Biochemist: Which surface of the target does the binder cover? The target is a thermonuclease family protein from Desulfovibrionaceae, and the binder is an antibody Fv.

Target sequence: MDAVVMRIVDGDTIIVDIPDLPPVIGKNIGIRISGCDTPELHDKRPEMRTLAIQAKHFVTTLLQGRKIRLKNIKRGKYFRLIADVEVGESSLSTLLIDKGFARPYSGGKRNW

Starting design: VH: QVQLKQSDAELVKPGASVKISCKASGYTFTDYIMHWVKQKPEQGLDWIGYIIPARGSTKYNEKFKDKVTLTADKSSSTASMHLNSLTSEDSAVYFCKRIYAYFDYWGQGTTLTVSS VL: DILMTQSHKFMSTSVGDRVSITCKASQDIRSLLAWYQQKPGRSPKVLIYSASNRQTGVPDRFTGSGSGTDFTLTISNVQSEDLTDYFCQQDVSTHETFGVGTKLELK

In silico complex, binder last:
């Protein structure tokens, strides 16, 4: 499913438009990037907040205004979707882990 | 603080195998991917591959997949690169490095000389 | 693979001069490019990340610019310690690729 990146919330959460859906359900949709976890922007530890800001910056630079492909889409909390995100032929979760912005994550306890 | 200490220079004969080690300190070894890079004069830097120490999973540059095996020992916080069937083309400086966002830490390098 | 090309292996300059080192990517890498300095016998050191951001501790005389495919590292008021090797790296792929480097030498 193709999507257009509208805004980056943090390193593992983005806002997209999905043109193939009716506007009432296809606009301004939150996507949780499946397979990884980034630090929270409001982490109480300064070094984790810095990493979270840097992760957001990296994703913004990579994705801003680009079309992406969503795969393996699952329903998440609060009208958010959980999906594998591809940019061209690259997996975003793999890239984030590789560059040290994210840790592998498949559910359960988040440990930063 | 963060350090990657690599093993000493090696002088080896063609056809032999060698292990280059990279001991990590000052951070949690299993939290970050370890990369390996080859440097020859005049040819610049070649990325060899990486290992995820938490799982032992690896990715290799196709150029090196039959030459190199990457391993990690969590108990000693040590990543290792095994090179087999050495030739003069393997003579180079080898680096380990850890990426942390826009910052990286490099080992000091290990010089491998393959000489008959 | 993303090919990173530095067209000049060697560049001659004088202390106090301004020099620009170029790097070209084979495809659009946005601004996700790093510049490294490497002194003989030493490991590489990041100077610039995301094309234009100086790493902590890097002097103001180092400036990065460019986006897309064409990037420039500019050294103003060249110092004697700057006469060493510089190379670029793209940050968009897990398969790391580097420029072959540019050696900055005395005229």
């Amino acid at each position: 499913m193709d999507a257009v990146v509208m805004r980056i919330v943090d390193g593992d959460t983005i806002i997209v438009d999905i043109p193939d859906l009716p506007p009432v359900i296809g606009k301004n949709i939150g996507i949780r990037i499946s397979g990884c976890d980034t630090p929270e922007l409001h982490d109480k530890r300064p070094e984790m907040r810095t990493l979270a800001i840097q992760a957001k910056h990296f994703v913004t630079t990579l994705l801003q205004g680009r079309k992406i492909r969503l795969k393996n889409i699952k329903r998440g909390k609060y009208f958010r979707l959980i999906a594998d995100v591809e940019v061209g032929e690259s997996s975003l979760s793999t890239l984030l882990i590789d560059k040290g912005f994210a840790r592998p994550y498949s559910g359960g306890k988040r440990n930063w | 603080q963060v350090q990657l200490k690599q093993s000493d220079a090696e002088l080896v004969k063609p056809g032999a195998s060698v292990k280059i080690s990279c001991k990590a300190s000052g951070y949690t070894f299993t939290d970050y991917i370890m990369h390996w890079v080859k440097q020859k004069p005049e040819q610049g830097l070649d990325w060899i591959g990486y290992i995820i120490p938490a799982r032992g999973s690896t990715k290799y540059n196709e150029k090196f997949k039959d030459k190199v095996t990457l391993t990690a020992d969590k108990s000693s916080s040590t990543a290792s690169m095994h090179l087999n069937s050495l030739t003069s083309e393997d003579s180079a400086v080898y680096f380990c490095k850890r990426i942390y966002a826009y910052f990286d830490y490099w080992g000091q390098g290990t010089t491998l000389t393959v000489s008959s | 693979d993303i090919l990173m090309t530095q067209s000049h292996k060697f560049m001659s300059t004088s202390v106090g001069d301004r020099v620009s080192i170029t790097c070209k990517a084979s495809q659009d890498i946005r601004s996700l490019l790093a510049w490294y300095q490497q002194k003989p016998g030493r490991s590489p050191k990041v100077l610039i990340y995301s094309a234009s951001n100086r790493q902590t501790g890097v002097p103001d005389r180092f400036t990065g610019s460019g986006s897309g495919t064409d990037f420039t590292l500019t050294i103003s008021n060249v110092q004697s310690e700057d006469l060493t090797d510089y190379f670029c790296q793209q940050d968009v792929s897990t398969h790391e690729t580097f420029g072959v480097g540019t050696k900055l030498e005395l005229k």

Structural biologist: It covers two helical stretches, around target Leu51 to Leu62 and Thr94 to Lys99, and the loop that follows. Numbering is sequential along each chain, without an antibody scheme. Every structure and effect on binding here comes from computation, not experiment.

Biochemist: In the first trial, do heavy Y102L, light R30E and light V92T together reduce binding?

Structural biologist: Yes, predicted binding falls sharply, so the starting sequence remains the working design. Originally, heavy Tyr102 hydrogen-bonds to target His57, light Arg30 bonds to the backbone of target Leu62 and Gln64, and light Val92 grazes target Leu62 and Leu95. The variant has no reliable placement, and the blame can't be divided.

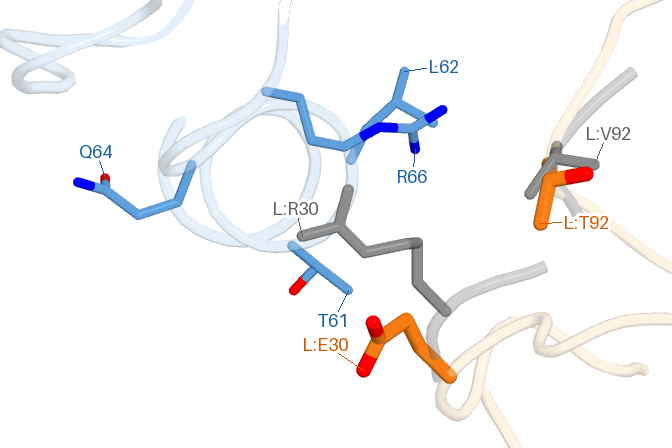
Light R30E and V92T near target Thr61, Leu62, Gln64 and Arg66, with old side chains gray, new ones orange and target residues blue. Each close-up shows one of several predicted models, with close polar atoms joined by dashes; the description keeps to bonds found in a majority of the models.

Biochemist: Would heavy I33A help or hurt?

Structural biologist: It is predicted to help, and joins the working design. In CDR-H1, isoleucine rests against target Ile97 and Asp98, whereas alanine only brushes Asp98. However, heavy His35 gains a hydrogen bond to Asp98's backbone, heavy Tyr50 gains one to that residue, and heavy Arg55 reaches target Pro104. Removing bulk may let these neighbours settle closer.

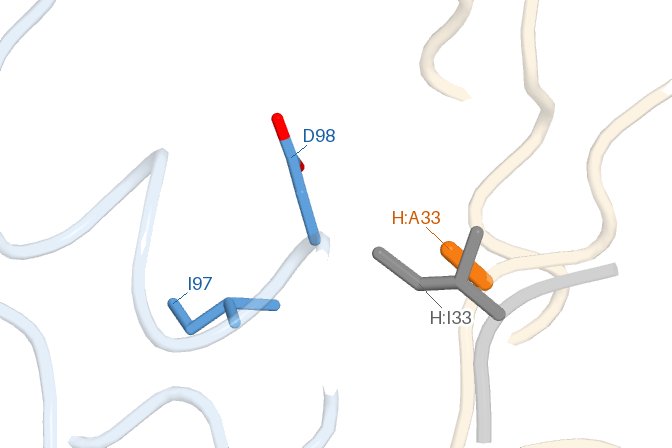
Heavy I33A beside target Ile97 and Asp98.

Biochemist: Imagine a version differing only by heavy Y102G. How does its affinity compare?

Structural biologist: Its predicted affinity is far lower. This CDR-H3 tyrosine lies against target Gln54, His57, Phe58 and Phe101, hydrogen-bonding to His57 and the Phe58 backbone. Glycine offers neither ring nor hydroxyl, and no dependable complex emerges.

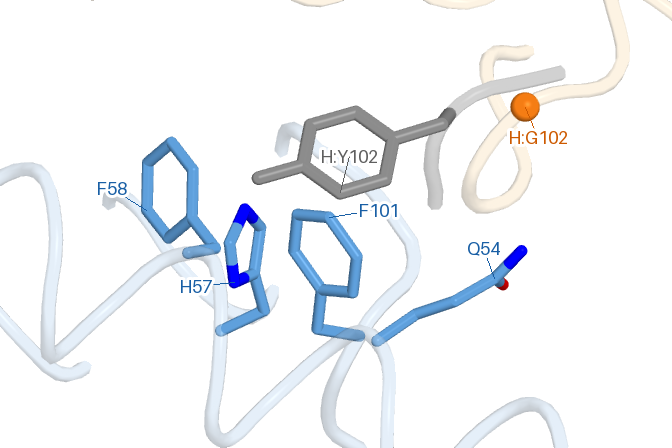
Heavy Y102G with target Gln54, His57, Phe58 and Phe101.

Biochemist: What happens with heavy Y100P?

Structural biologist: Modelled binding gets much weaker. Tyrosine covers target Leu51, while the proline version finds no convincing position. Proline may distort CDR-H3 as well as removing that hydrophobic contact.

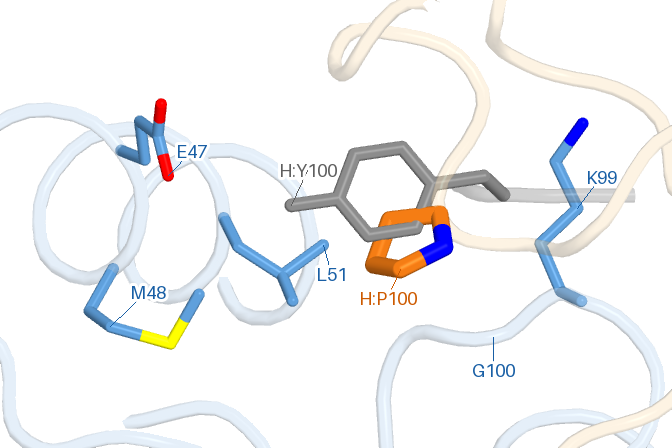
Heavy Y100P near target Met48, Leu51 and Lys99.

Biochemist: Does combining heavy Y100N, heavy Y102G and light D91E reduce binding?

Structural biologist: Yes, in the prediction. Heavy Asn100 leaves target Leu51, heavy Gly102 holds no lasting contact, and light Glu91 loses the aspartate's salt bridge and backbone hydrogen bond to target Lys99. The contacts don't explain why this is milder than heavy Y102G alone.

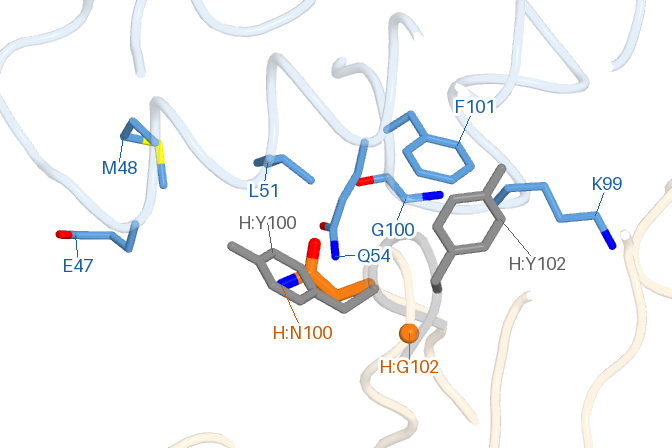
Heavy Y102G and Y100N near target Leu51, Gln54 and Phe101.

Biochemist: Would heavy Y102L alone help or hurt?

Structural biologist: It hurts badly in the model. Of the tyrosine's four target partners, leucine keeps only Gln54, and both hydrogen bonds go. A hydrophobic side chain apparently isn't enough here.

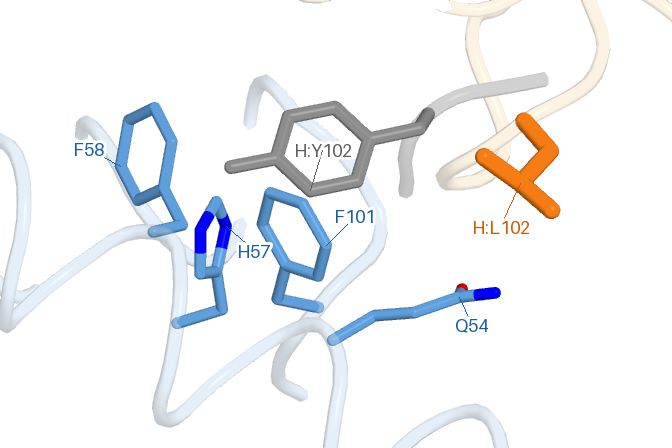
Heavy Y102L with target Gln54, His57, Phe58 and Phe101.

Biochemist: How does affinity compare with just light S31Y?

Structural biologist: It is computed to be much lower. Either residue at this CDR-L1 position merely skims target Thr61, but light Asp28 loses its salt bridge to target Arg66, while light Arg30 gains a bond to the target Gln64 backbone. The ring may shift the loop, though these contacts hardly explain so large a drop.

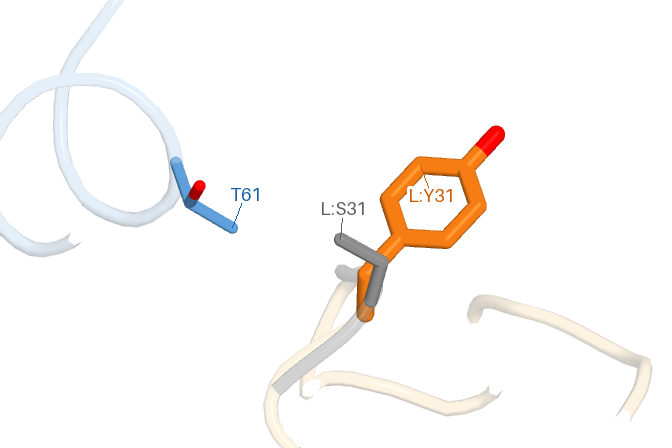
Light S31Y beside target Thr61.

Biochemist: What happens if we go with heavy D31N?

Structural biologist: Predicted binding improves, and the working design takes the change. The CDR-H1 aspartate forms a salt bridge with target Arg103, while neutral asparagine only grazes target Ala102, Arg103 and Pro104. The contacts don't account for the gain, though exposed salt bridges often contribute little.

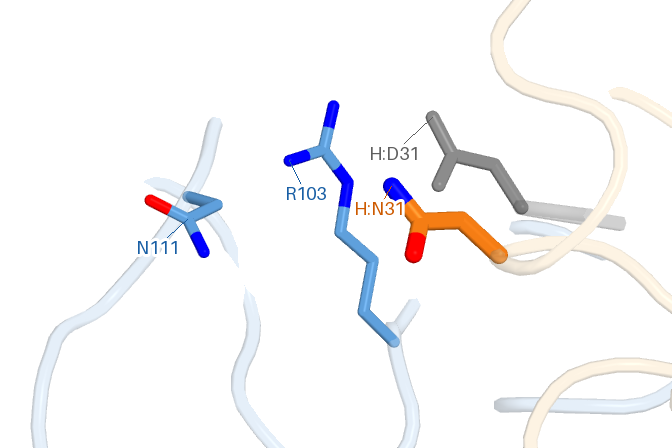
Heavy D31N with target Arg103 and Asn111.

Biochemist: Do heavy Y100H, heavy A101K and light D91G together reduce binding?

Structural biologist: Yes, greatly, by the prediction. Heavy His100 gives up target Leu51, and light Gly91 loses its bonds to target Lys99. Heavy Lys101 reaches Leu51 and the target Gly100 backbone, but heavy Tyr102 loses its close fit with target Gln54 and His57. No single change can be blamed.

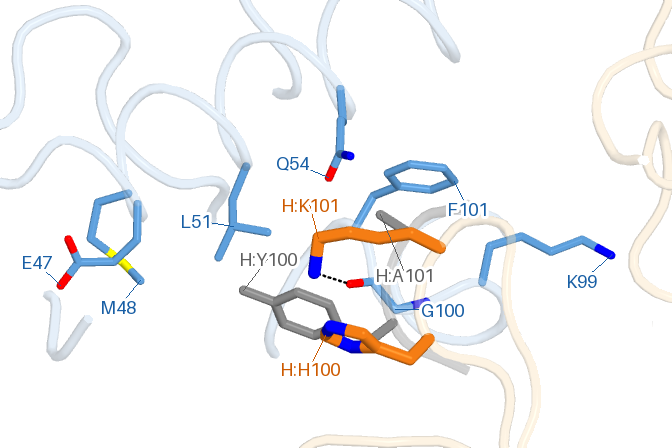
Heavy A101K and Y100H near target Leu51, Gln54, Gly100 and Phe101.

Biochemist: Would heavy R55A help or hurt?

Structural biologist: The model says it hurts considerably. This CDR-H2 arginine hydrogen-bonds to the backbone of target Gly35 and leans on target Pro104. Alanine holds neither, and heavy Tyr102 also sits less snugly against target His57.

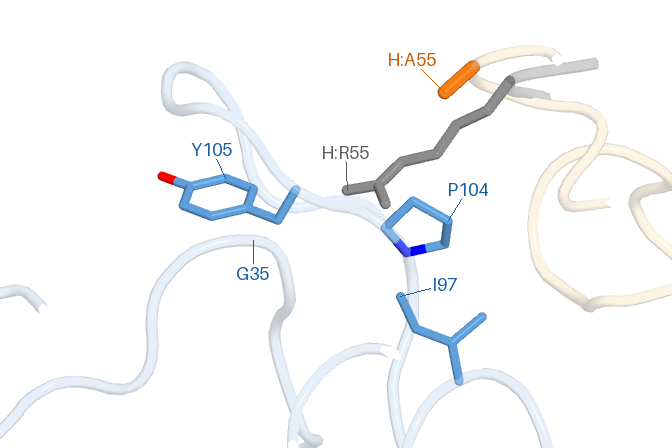
Heavy R55A near target Gly35 and Pro104.

Biochemist: Imagine changing only light L32E. How does affinity compare?

Structural biologist: Expected affinity is lower. This CDR-L1 leucine nestles against target Phe58, Thr61 and Leu62. Glutamate just brushes Thr61, and light Asp91 loses its salt bridge to target Lys99. A charge probably suits this largely hydrophobic patch poorly.

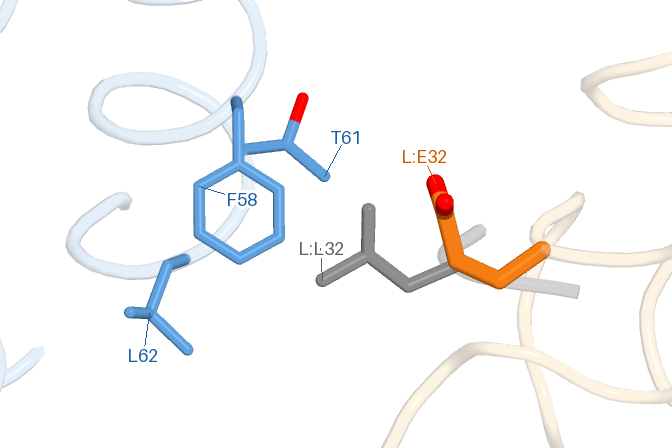
Light L32E with target Phe58, Thr61 and Leu62.

Biochemist: What happens with heavy A101R?

Structural biologist: Predicted binding weakens. Alanine fits against target Gln54 and Phe101, bonding backbone to backbone with target Lys99. Arginine keeps that bond and adds others to target Gln54 and the backbones of Leu51, Gly100 and Phe101. But heavy Tyr100 loses target Leu51, and heavy His35 and Tyr50 shift around target Asp98. Accommodating its bulk and charge seems to cost more than the new bonds repay.

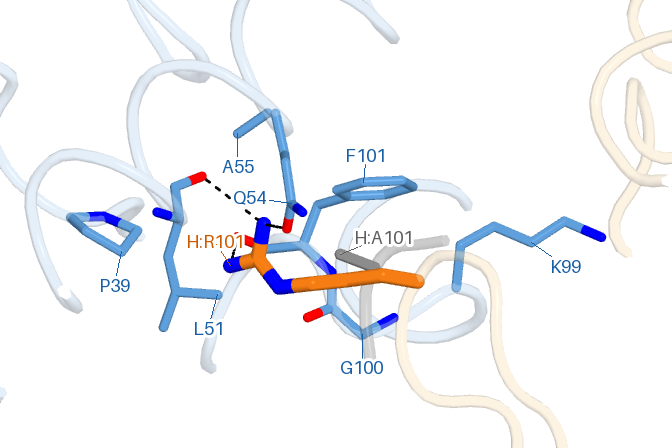
Heavy A101R among target Leu51, Gln54, Gly100 and Phe101.

Biochemist: Does heavy R55K reduce binding?

Structural biologist: No, predicted binding holds, though the working design keeps arginine. Lysine has no steady hold on target Gly35 or Pro104, while the heavy Tyr102 backbone gains a bond to target Gln54. Since alanine fares so much worse, length or positive charge may matter more than arginine's particular contacts.

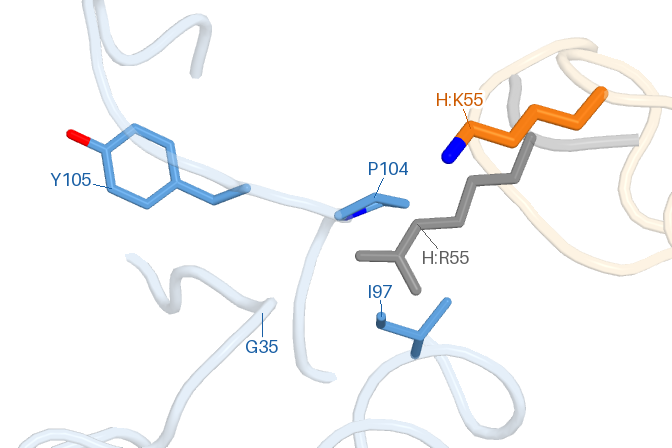
Heavy R55K near target Gly35 and Pro104.

Biochemist: Would light S31T, D91E and S93T together help or hurt?

Structural biologist: They help in the model, and all enter the working design. Light Thr31 skims target Thr61 as serine does. In CDR-L3, light Glu91 loses the salt bridge to target Lys99 but keeps the backbone hydrogen bond, and light Thr93 adds another where serine makes only slight contact. That bond may contribute, but the credit belongs to the set.

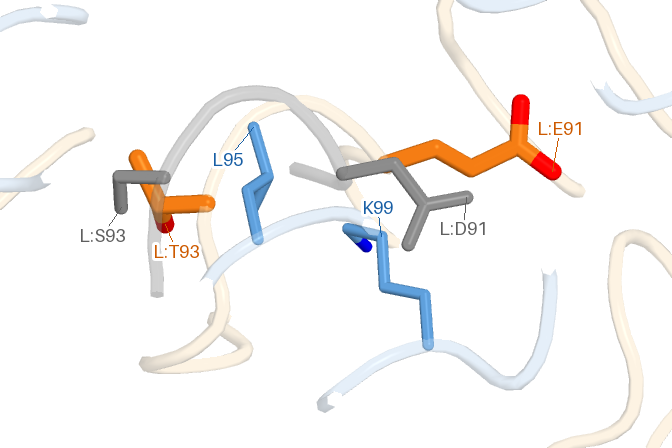
Light D91E and S93T with target Leu95 and Lys99.

Biochemist: How does affinity compare with heavy Y102P alone?

Structural biologist: It is predicted to be far lower. Proline retains only target Gln54 from the tyrosine's contacts, and neighbouring heavy Ala101 loses both Gln54 and its backbone bond to target Lys99. The damage seems to spread along the loop.

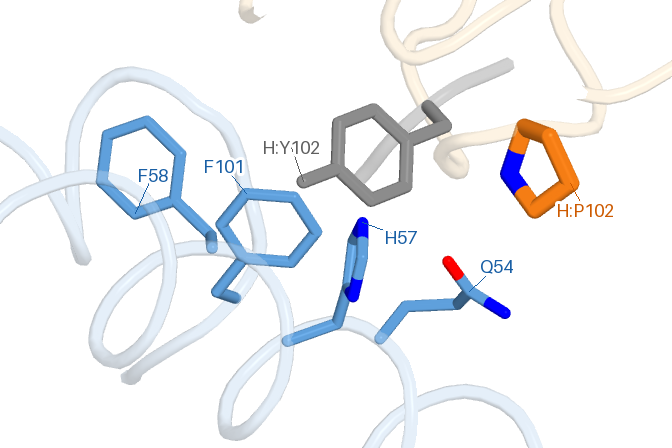
Heavy Y102P with target Gln54, His57, Phe58 and Phe101.

Biochemist: What happens if we go with light T93Q?

Structural biologist: Modelled binding is roughly unchanged, and threonine stays. Both residues bond to target Lys99 through their own backbone, which may explain the tolerance.

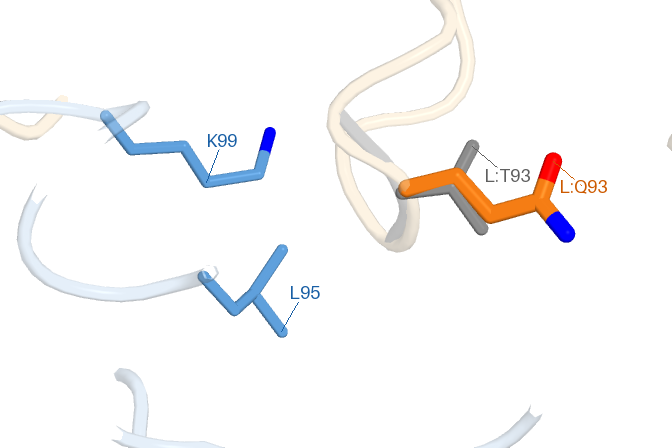
Light T93Q near target Leu95 and Lys99.

Biochemist: Do heavy Y100W, light E91T and light T93P together reduce binding?

Structural biologist: Yes, the predicted loss is large. Heavy Trp100 keeps target Leu51 and adds Met48, and light Pro93 meets target Leu62 and Leu95. Yet both light-chain backbone bonds to target Lys99 vanish, light Thr94 leaves target Asp98, and light Asp28 loses target Arg66. Those losses may outweigh the gains, but tryptophan's own effect remains unknown.

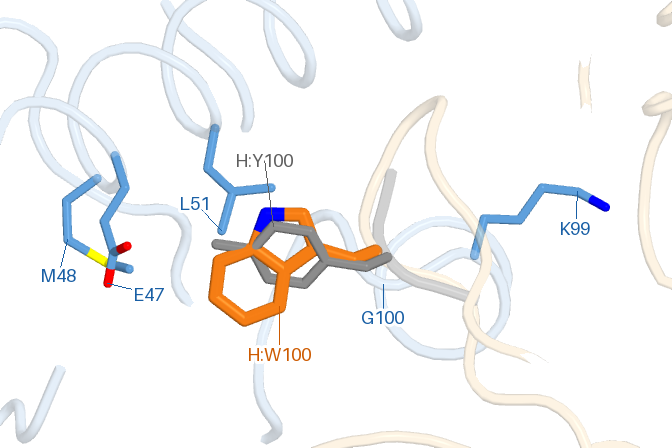
Heavy Y100W near target Met48 and Leu51.

Biochemist: Which design is best overall?

Structural biologist: The one carrying heavy D31N and I33A with light S31T, D91E and S93T. Its modelled interface is confident, and its predicted binding is far better than the start's.

Final design: VH: QVQLKQSDAELVKPGASVKISCKASGYTFTNYAMHWVKQKPEQGLDWIGYIIPARGSTKYNEKFKDKVTLTADKSSSTASMHLNSLTSEDSAVYFCKRIYAYFDYWGQGTTLTVSS VL: DILMTQSHKFMSTSVGDRVSITCKASQDIRTLLAWYQQKPGRSPKVLIYSASNRQTGVPDRFTGSGSGTDFTLTISNVQSEDLTDYFCQQEVTTHETFGVGTKLELK

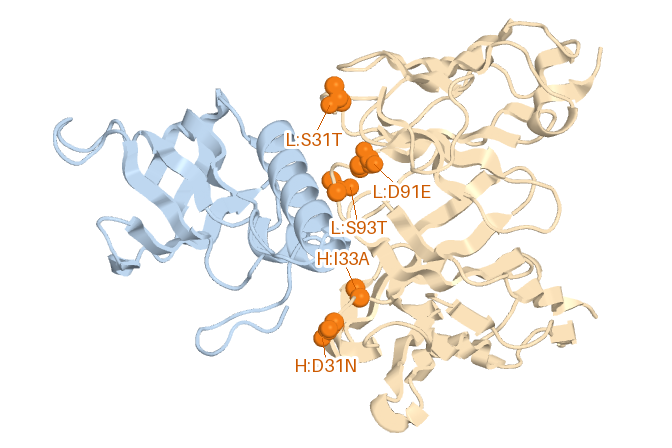
The final complex, with the target pale blue, the binder pale orange and side chains that differ from the start as orange spheres.

Biochemist: So what does this target want from a binder?

Structural biologist: The predictions favor tyrosine at heavy 102, against target Gln54, His57, Phe58 and Phe101. Beside it, they favor small alanine at heavy 101 and tyrosine at heavy 100 over target Leu51. Hydrophobic leucine suits light 32, and a long, positive side chain suits heavy 55.

Target Asp98 takes hydrogen bonds from heavy His35, heavy Tyr50 and light Thr94, with alanine preferred to isoleucine at nearby heavy 33. Target Lys99 engages the backbone at heavy 101 and light 91 and 93. Neutral asparagine beats aspartate at heavy 31, so a salt bridge isn't automatically worth keeping.

The predictions argue against replacing heavy Tyr102, proline at heavy 100, arginine at heavy 101, alanine at heavy 55, a bulky ring at light 31 and a negative charge at light 32.